User: What is the target?

Reply: It is a bacterial protein annotated as containing a transposase IS111A/IS1328/IS1533 N-terminal domain, and the sequence may cover just one domain. The site is mostly helical, with both hydrophobic and charged patches.

User: The binder is a nanobody, numbered sequentially along its chain, and these are the starting sequences.

Target: MRKQANTKKDRATARDIILISKIYQSFEALEETLGKLKLEEPLFITHVAKKSFAEIIFKNIDEAEQKKLQEECRKKLN

Nanobody: QVQLQESGGGLVQAGGSLRLSCAASGSTTRIKNMGWYRQAPGKQREFVAISSLGSAGYAGSVKGRFTISRDNAKNTVYLQMNSLEPEDTAVYYCNVLLFFQEYWGQGTQVTVSA

This is the structural model for those sequences.
Amino acid sequence: MRKQANTKKDRATARDIILISKIYQSFEALEETLGKLKLEEPLFITHVAKKSFAEIIFKNIDEAEQKKLQEECRKKLN
Amino acid sequence: QVQLQESGGGLVQAGGSLRLSCAASGSTTRIKNMGWYRQAPGKQREFVAISSLGSAGYAGSVKGRFTISRDNAKNTVYLQMNSLEPEDTAVYYCNVLLFFQEYWGQGTQVTVSA
Repeated sequence: MRKQANTKKDRATARDIILISKIYQSFEALEETLGKLKLEEPLFITHVAKKSFAEIIFKNIDEAEQKKLQEECRKKLN
Repeated sequence: QVQLQESGGGLVQAGGSLRLSCAASGSTTRIKNMGWYRQAPGKQREFVAISSLGSAGYAGSVKGRFTISRDNAKNTVYLQMNSLEPEDTAVYYCNVLLFFQEYWGQGTQVTVSA
């Protein structure tokens, strides 16, 4: 109840957005490397983990923060 | 803002082959990953194959029988399914994960008869 009711601790800050974007990009880099090595099961596991991570993050932040996170992630891919 | 449309499902006898297609439209310029999942009646949706930056990964149950391929110019992913078994019967879904957001197609039914 206390953990569920304390939504302030679940909000992302600007620093958190940068770090969370780096985690997502690290999953993508790992997927790429595992694919090149043809390590199919590790690639599958990594992809599932990336999906779970993304889902959990998005469920816990508002639409404005979601857009900022996507924009930060997009910049790094350039 | 990504729409996915699957096609190519149908009824086939065991040992047969089918080729599924999934075309992505909308805001597609940064799509890196396109994949296939499936859901049999009464079971959880499960991973089948992923195409990621020109690489591929497969679930163990389909390795050697299924091949994922991609036409980046058309933003289309394909799943070639060979040596089909009745256990492959499921609705097959196309999936894209783009900048933390998942997109799913409506699914295409594959039925493999004994």

What does F100Y do?

Reply: All structures and effects here are computed, not measured. F100Y is predicted to be very harmful compared with the template, the best design so far. Phe100 in CDR3 nestles among the target's Ile20, Tyr24, Phe53, Ala54, Ile57, Phe58, Leu69 and Cys73, while the mutant has no reliable pose. This hydrophobic pocket probably accommodates an added hydroxyl poorly.

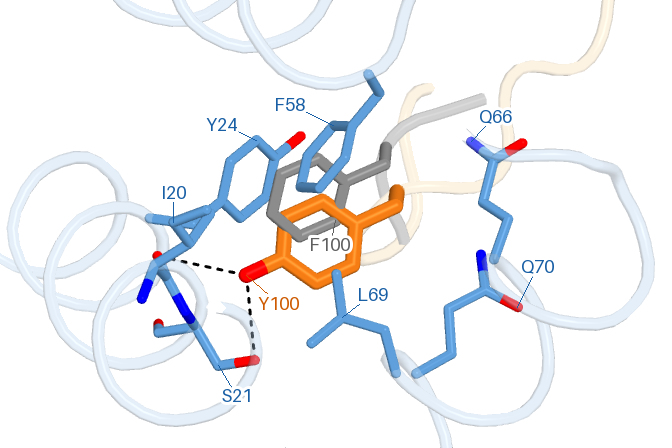
F100Y near the target's Ile20, Tyr24, Phe58 and Leu69, with the old side chain gray, the new one orange and target residues blue. In every panel, a dashed line is a polar contact in that particular model; a bond that most other predictions lack is treated as absent in the text.

User: What about N33S in CDR1?

Reply: It is predicted to be harmless, though no gain, so the template stays. Asn33 only grazes the target's Glu31, His47 and Lys50, and serine still grazes His47, so little seems to be at stake.

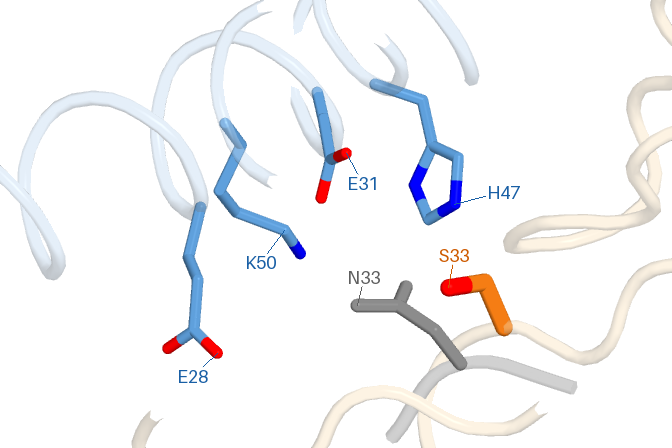
N33S beside the target's Glu31, His47 and Lys50.

User: And R30L+N95R?

Reply: This mutant is far less likely to bind, by the model, and cannot be placed with confidence. Arg30 in CDR1 only brushes the target's Leu77 and Asn78, and Asn95 in CDR3 has no stable contact. Arginine at 95 might be repelled by the target's Lys51, but neither mutation is isolated.

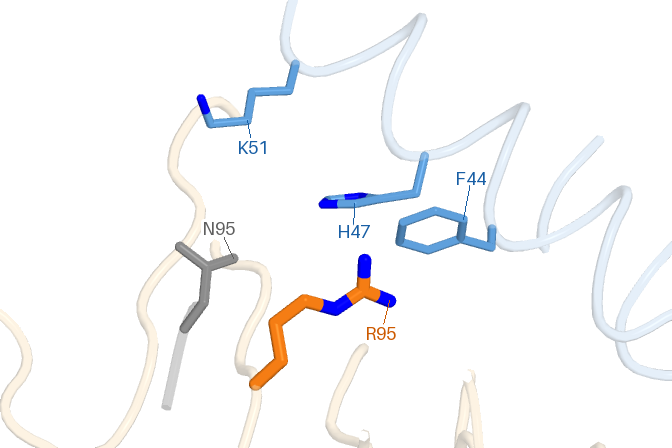
N95R with the target's Phe44, His47 and Lys51.

User: How does F100M+E102Y fare?

Reply: Predicted affinity is much lower, with no dependable pose. Methionine replaces the ring in the pocket, and tyrosine removes the salt bridge between CDR3's Glu102 and the target's Lys51. Either loss could be responsible.

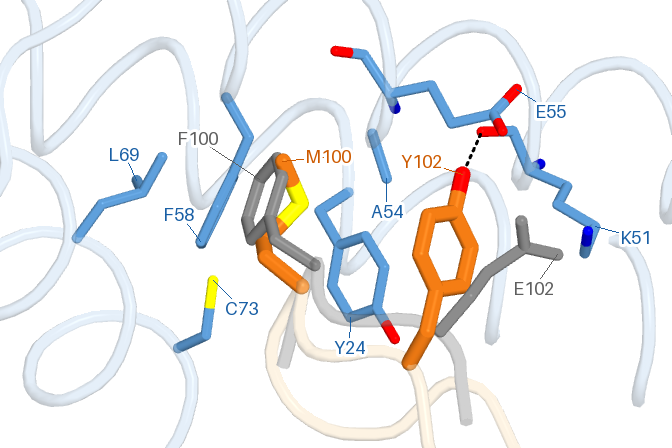
F100M+E102Y among the target's Tyr24, Lys51, Glu55 and Phe58.

User: What happens with R30S+Y58I?

Reply: Predicted affinity is about the same, and the template stays. Serine still skims the target's Leu77. In CDR2, Tyr58 rests against the target's Glu40, which isoleucine hardly reaches. Neither original side chain appears essential.

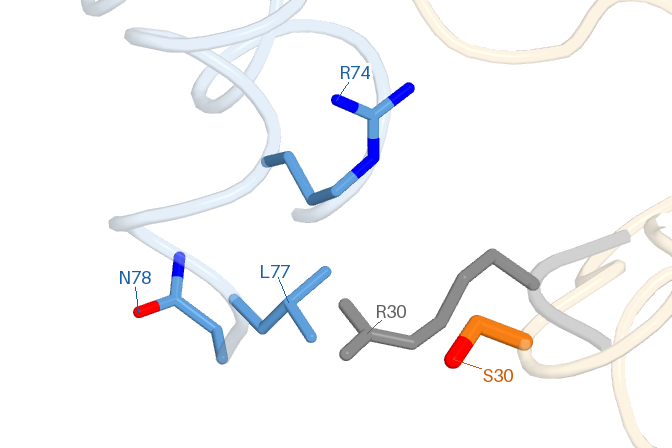
R30S near the target's Arg74, Leu77 and Asn78.

User: And Q101L in CDR3?

Reply: It is predicted to be very harmful. Gln101 only lightly touches the target's Phe58 and Gln70, yet the leucine mutant has no trustworthy pose. The contacts do not explain so large an effect.

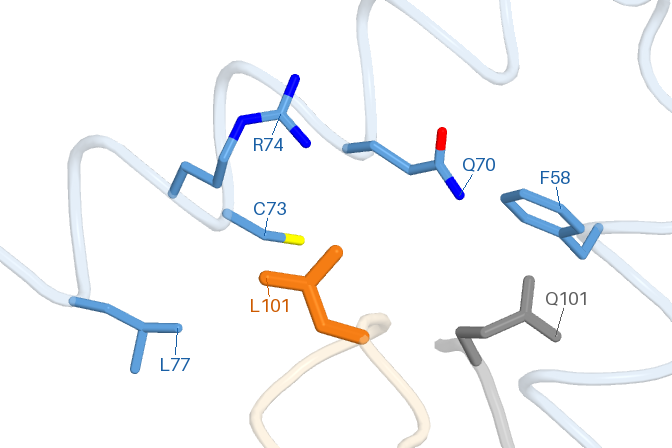
Q101L with the target's Phe58, Gln70 and Arg74.

User: What about L97M+F100L?

Reply: By the model, it is less likely to bind, and its pose is uncertain. Leu97 in CDR3 lies against the target's Tyr24, Lys50 and Lys51. Both replacements stay hydrophobic, which suggests that shape matters too; leucine may underfill Phe100's pocket.

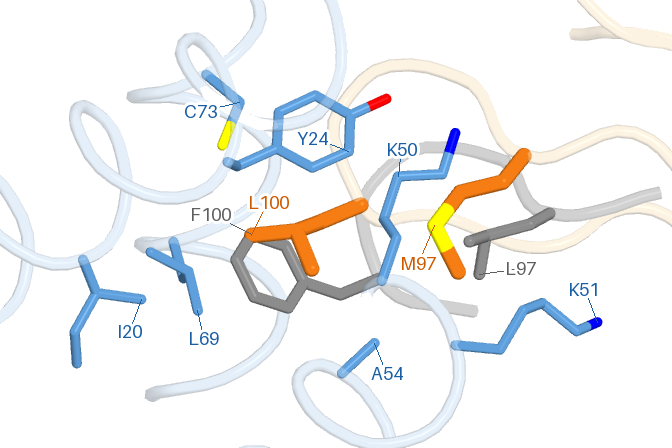
L97M+F100L among the target's Ile20, Tyr24, Lys50 and Lys51.

User: And L97W+F99S?

Reply: Predicted affinity is far lower, and no convincing pose emerges. Phe99 in CDR3 covers the target's Gln70, Cys73, Arg74 and Leu77, with backbone hydrogen bonds to Tyr24 and Gln70. Serine probably leaves that surface bare, and tryptophan may crowd position 97.

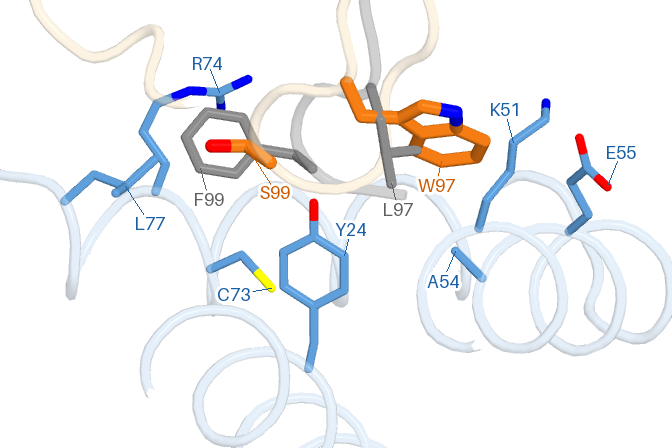
L97W+F99S near the target's Tyr24, Lys51, Cys73 and Arg74.

User: What does G57H in CDR2 do?

Reply: It is predicted to be very helpful, and this mutant becomes the template. Gly57 scarcely reaches the target's Glu40 and Leu43, whereas histidine lies against Phe44, plausibly filling empty space. The binder's Asn33 also gains a hydrogen bond to the target's His47, and its Ile50 reaches Phe44, although some packing by its Tyr37, Ser55 and Leu97 is lost.

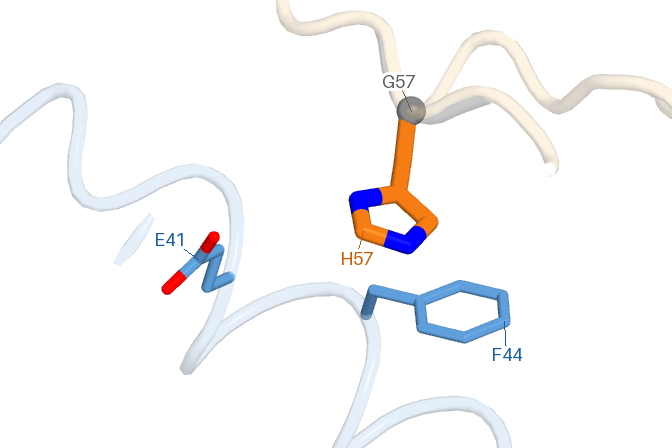
G57H near the target's Glu41 and Phe44, with the old binder overlaid on the new pose.

User: How about L53R+S55V, also in CDR2?

Reply: Predicted affinity is higher, so both join His57 in the template. Leu53 simply leans on the target's Glu31. Arginine forms salt bridges with Glu28 and Glu31, hydrogen-bonds to Glu28's backbone and lies along Glu32, a natural match for this acidic patch. Valine turns Ser55's glancing contacts with the target's Glu40 and Leu43 into close packing. Either or both may supply the gain.

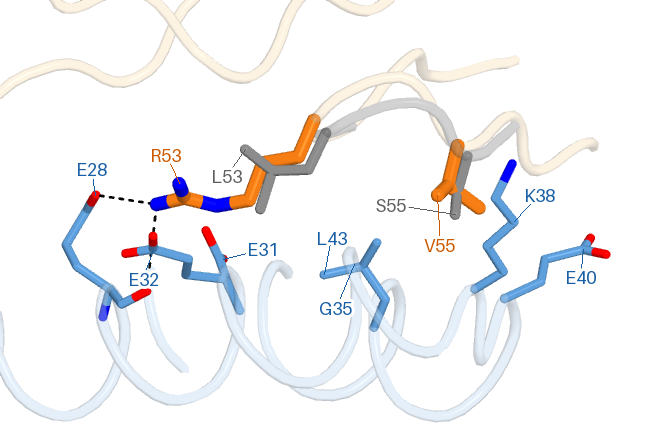
L53R+S55V with the target's Glu28, Glu31, Glu32, Glu40 and Leu43.

User: And R53L+H57G?

Reply: The mutant is much less likely to bind, by the model. Leucine keeps contact with the target's Glu32 but loses the salt bridges. Glycine gives up His57's packing on the target's Phe44 and the hydrogen bond it makes to Glu40 in this template. Val55 apparently cannot compensate.

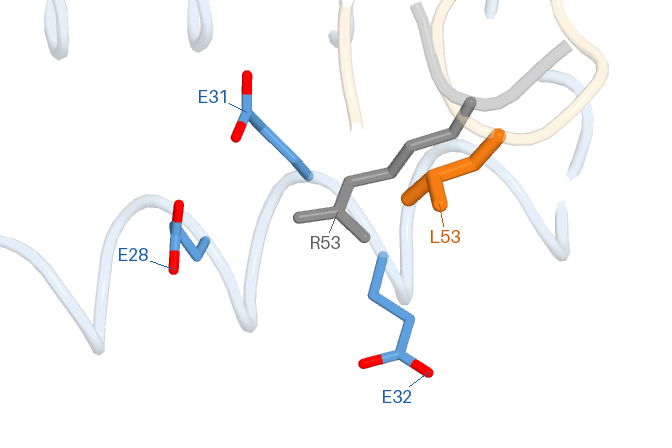
R53L beside the target's Glu28, Glu31 and Glu32.

User: What about R53Y+N95Y?

Reply: The pair is predicted to be very harmful, leaving no credible pose. Tyrosine cannot reproduce Arg53's salt bridges, and a bulky ring may not fit at 95, where asparagine just brushes the target's Lys51.

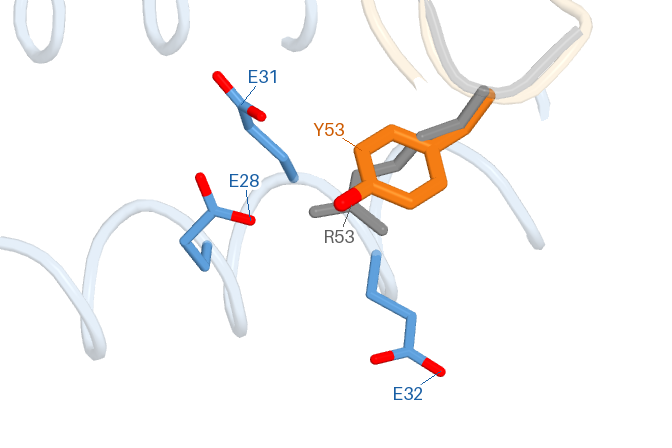
R53Y near the target's Glu28, Glu31 and Glu32, with the mutant overlaid on the template's pose.

User: How does R30G+F99Y fare?

Reply: It is more likely to bind, by the model, and becomes the template. Glycine drops Arg30's faint contacts, while Tyr99 keeps Phe99's backbone hydrogen bonds and its packing on the target's Gln70, Cys73, Arg74 and Leu77. These contacts do not explain the gain or show which mutation provides it.

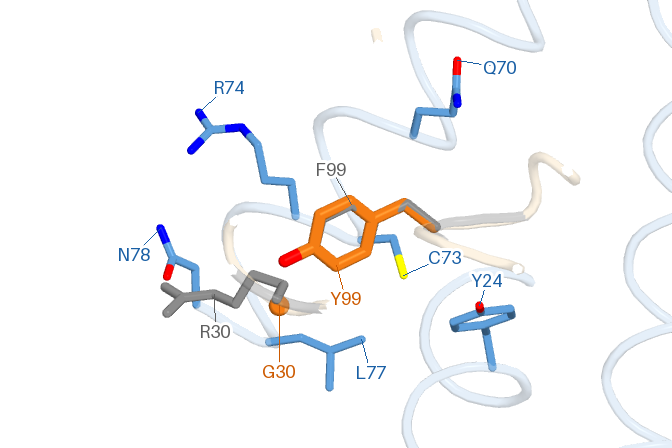
R30G+F99Y near the target's Tyr24, Gln70, Arg74 and Leu77.

User: And R53T+L97I?

Reply: Predicted affinity is lower. Threonine loses the acidic patch and only grazes the target's Gly35. Leu97 by now touches the target's His47, Lys50 and Lys51, but isoleucine retains just Lys51. The binder's His57 also loses its hydrogen bond to Glu40, so the cost may be shared.

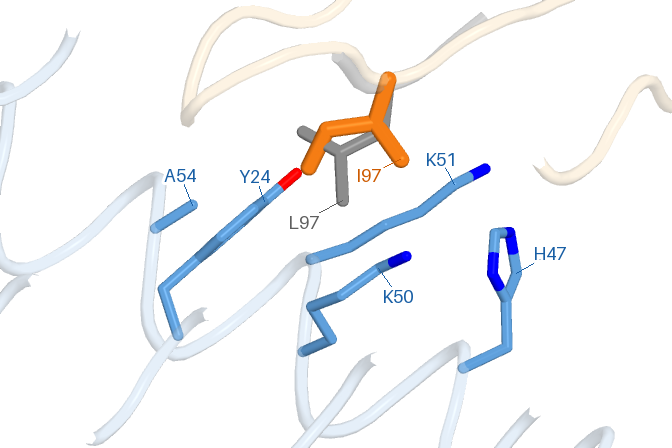
L97I with the target's His47, Lys50 and Lys51.

User: What does R53K+N95R do?

Reply: It is predicted to be very harmful, with no reliable pose. Lysine keeps the positive charge, though not arginine's reach or hydrogen-bonding pattern. N95R also appears in the earlier R30L+N95R mutant, which makes it a suspect, but lysine's own effect remains unknown.

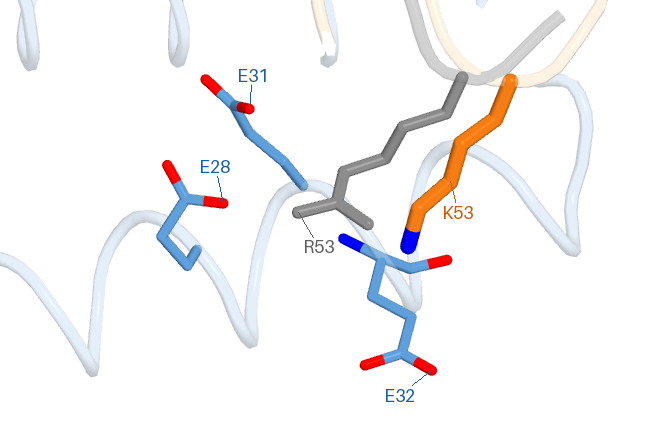
R53K near the target's Glu28, Glu31 and Glu32, with the mutant overlaid on the template's pose.

User: And H57S+Y99N?

Reply: By the model, this mutant is less likely to bind. Serine still touches the target's Phe44 but loses Glu40. Asparagine keeps the target's Cys73 and Arg74 and the backbone bond to Tyr24, but loses Gln70 and Leu77. The smaller side chains probably cover too little surface.

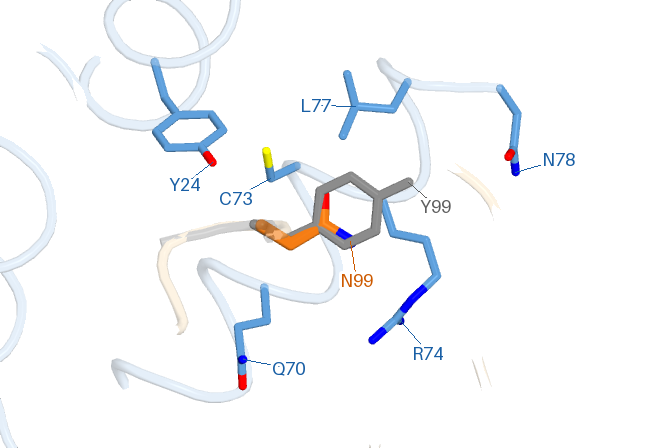
Y99N among the target's Tyr24, Gln70, Cys73, Arg74 and Leu77.

User: What about E102R?

Reply: Predicted affinity is far lower, and the pose is unresolved. Glu102 forms a salt bridge with the target's Lys51, so reversing its charge likely turns attraction into repulsion.

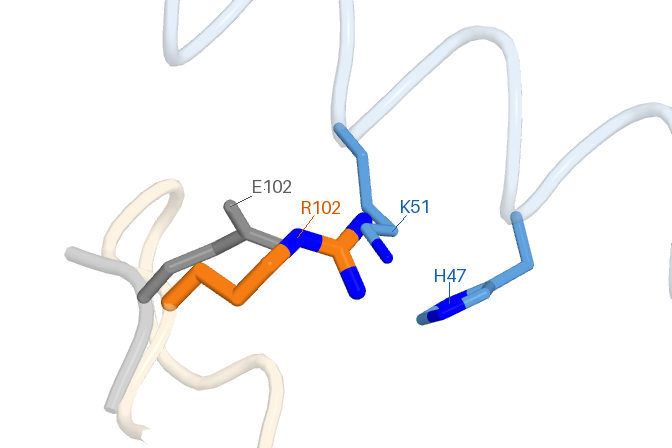
E102R near the target's His47 and Lys51, with the mutant overlaid on the template's pose.

User: Which design is best overall?

Reply: The template carrying R30G+L53R+S55V+G57H+F99Y, which has a confidently modelled interface and much higher predicted affinity than the start.

Final nanobody: QVQLQESGGGLVQAGGSLRLSCAASGSTTGIKNMGWYRQAPGKQREFVAISSRGVAHYAGSVKGRFTISRDNAKNTVYLQMNSLEPEDTAVYYCNVLLYFQEYWGQGTQVTVSA

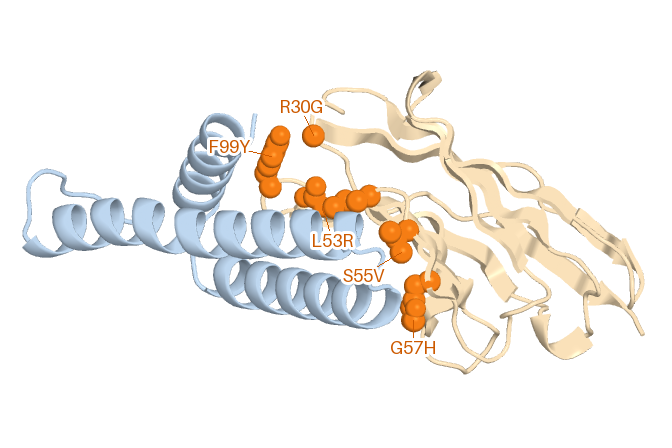
The final complex, with the target pale blue, the binder pale orange and side chains that differ from the start as orange spheres.

User: So what does this target want from a binder?

Reply: In CDR3, the predictions favor phenylalanine at 100 for the hydrophobic pocket, an aromatic ring at 99 over the target's Cys73, Arg74 and Leu77, and leucine at 97 and glutamate at 102 against its Lys51. In CDR2, they favor histidine at 57 against the target's Phe44 and Glu40, arginine at 53 for its Glu28 and Glu31, and valine at 55 against its Leu43. The binder's Tyr37 and Phe47 add framework contacts, while its positions 30, 33 and 58 look more tolerant.

The predictions argue against tyrosine at 100, leucine at 101 and arginine at 102. Bulky residues at 95, small ones at 99 and replacements for Arg53 or Leu97 also look unfavorable, though that evidence comes only from paired mutations.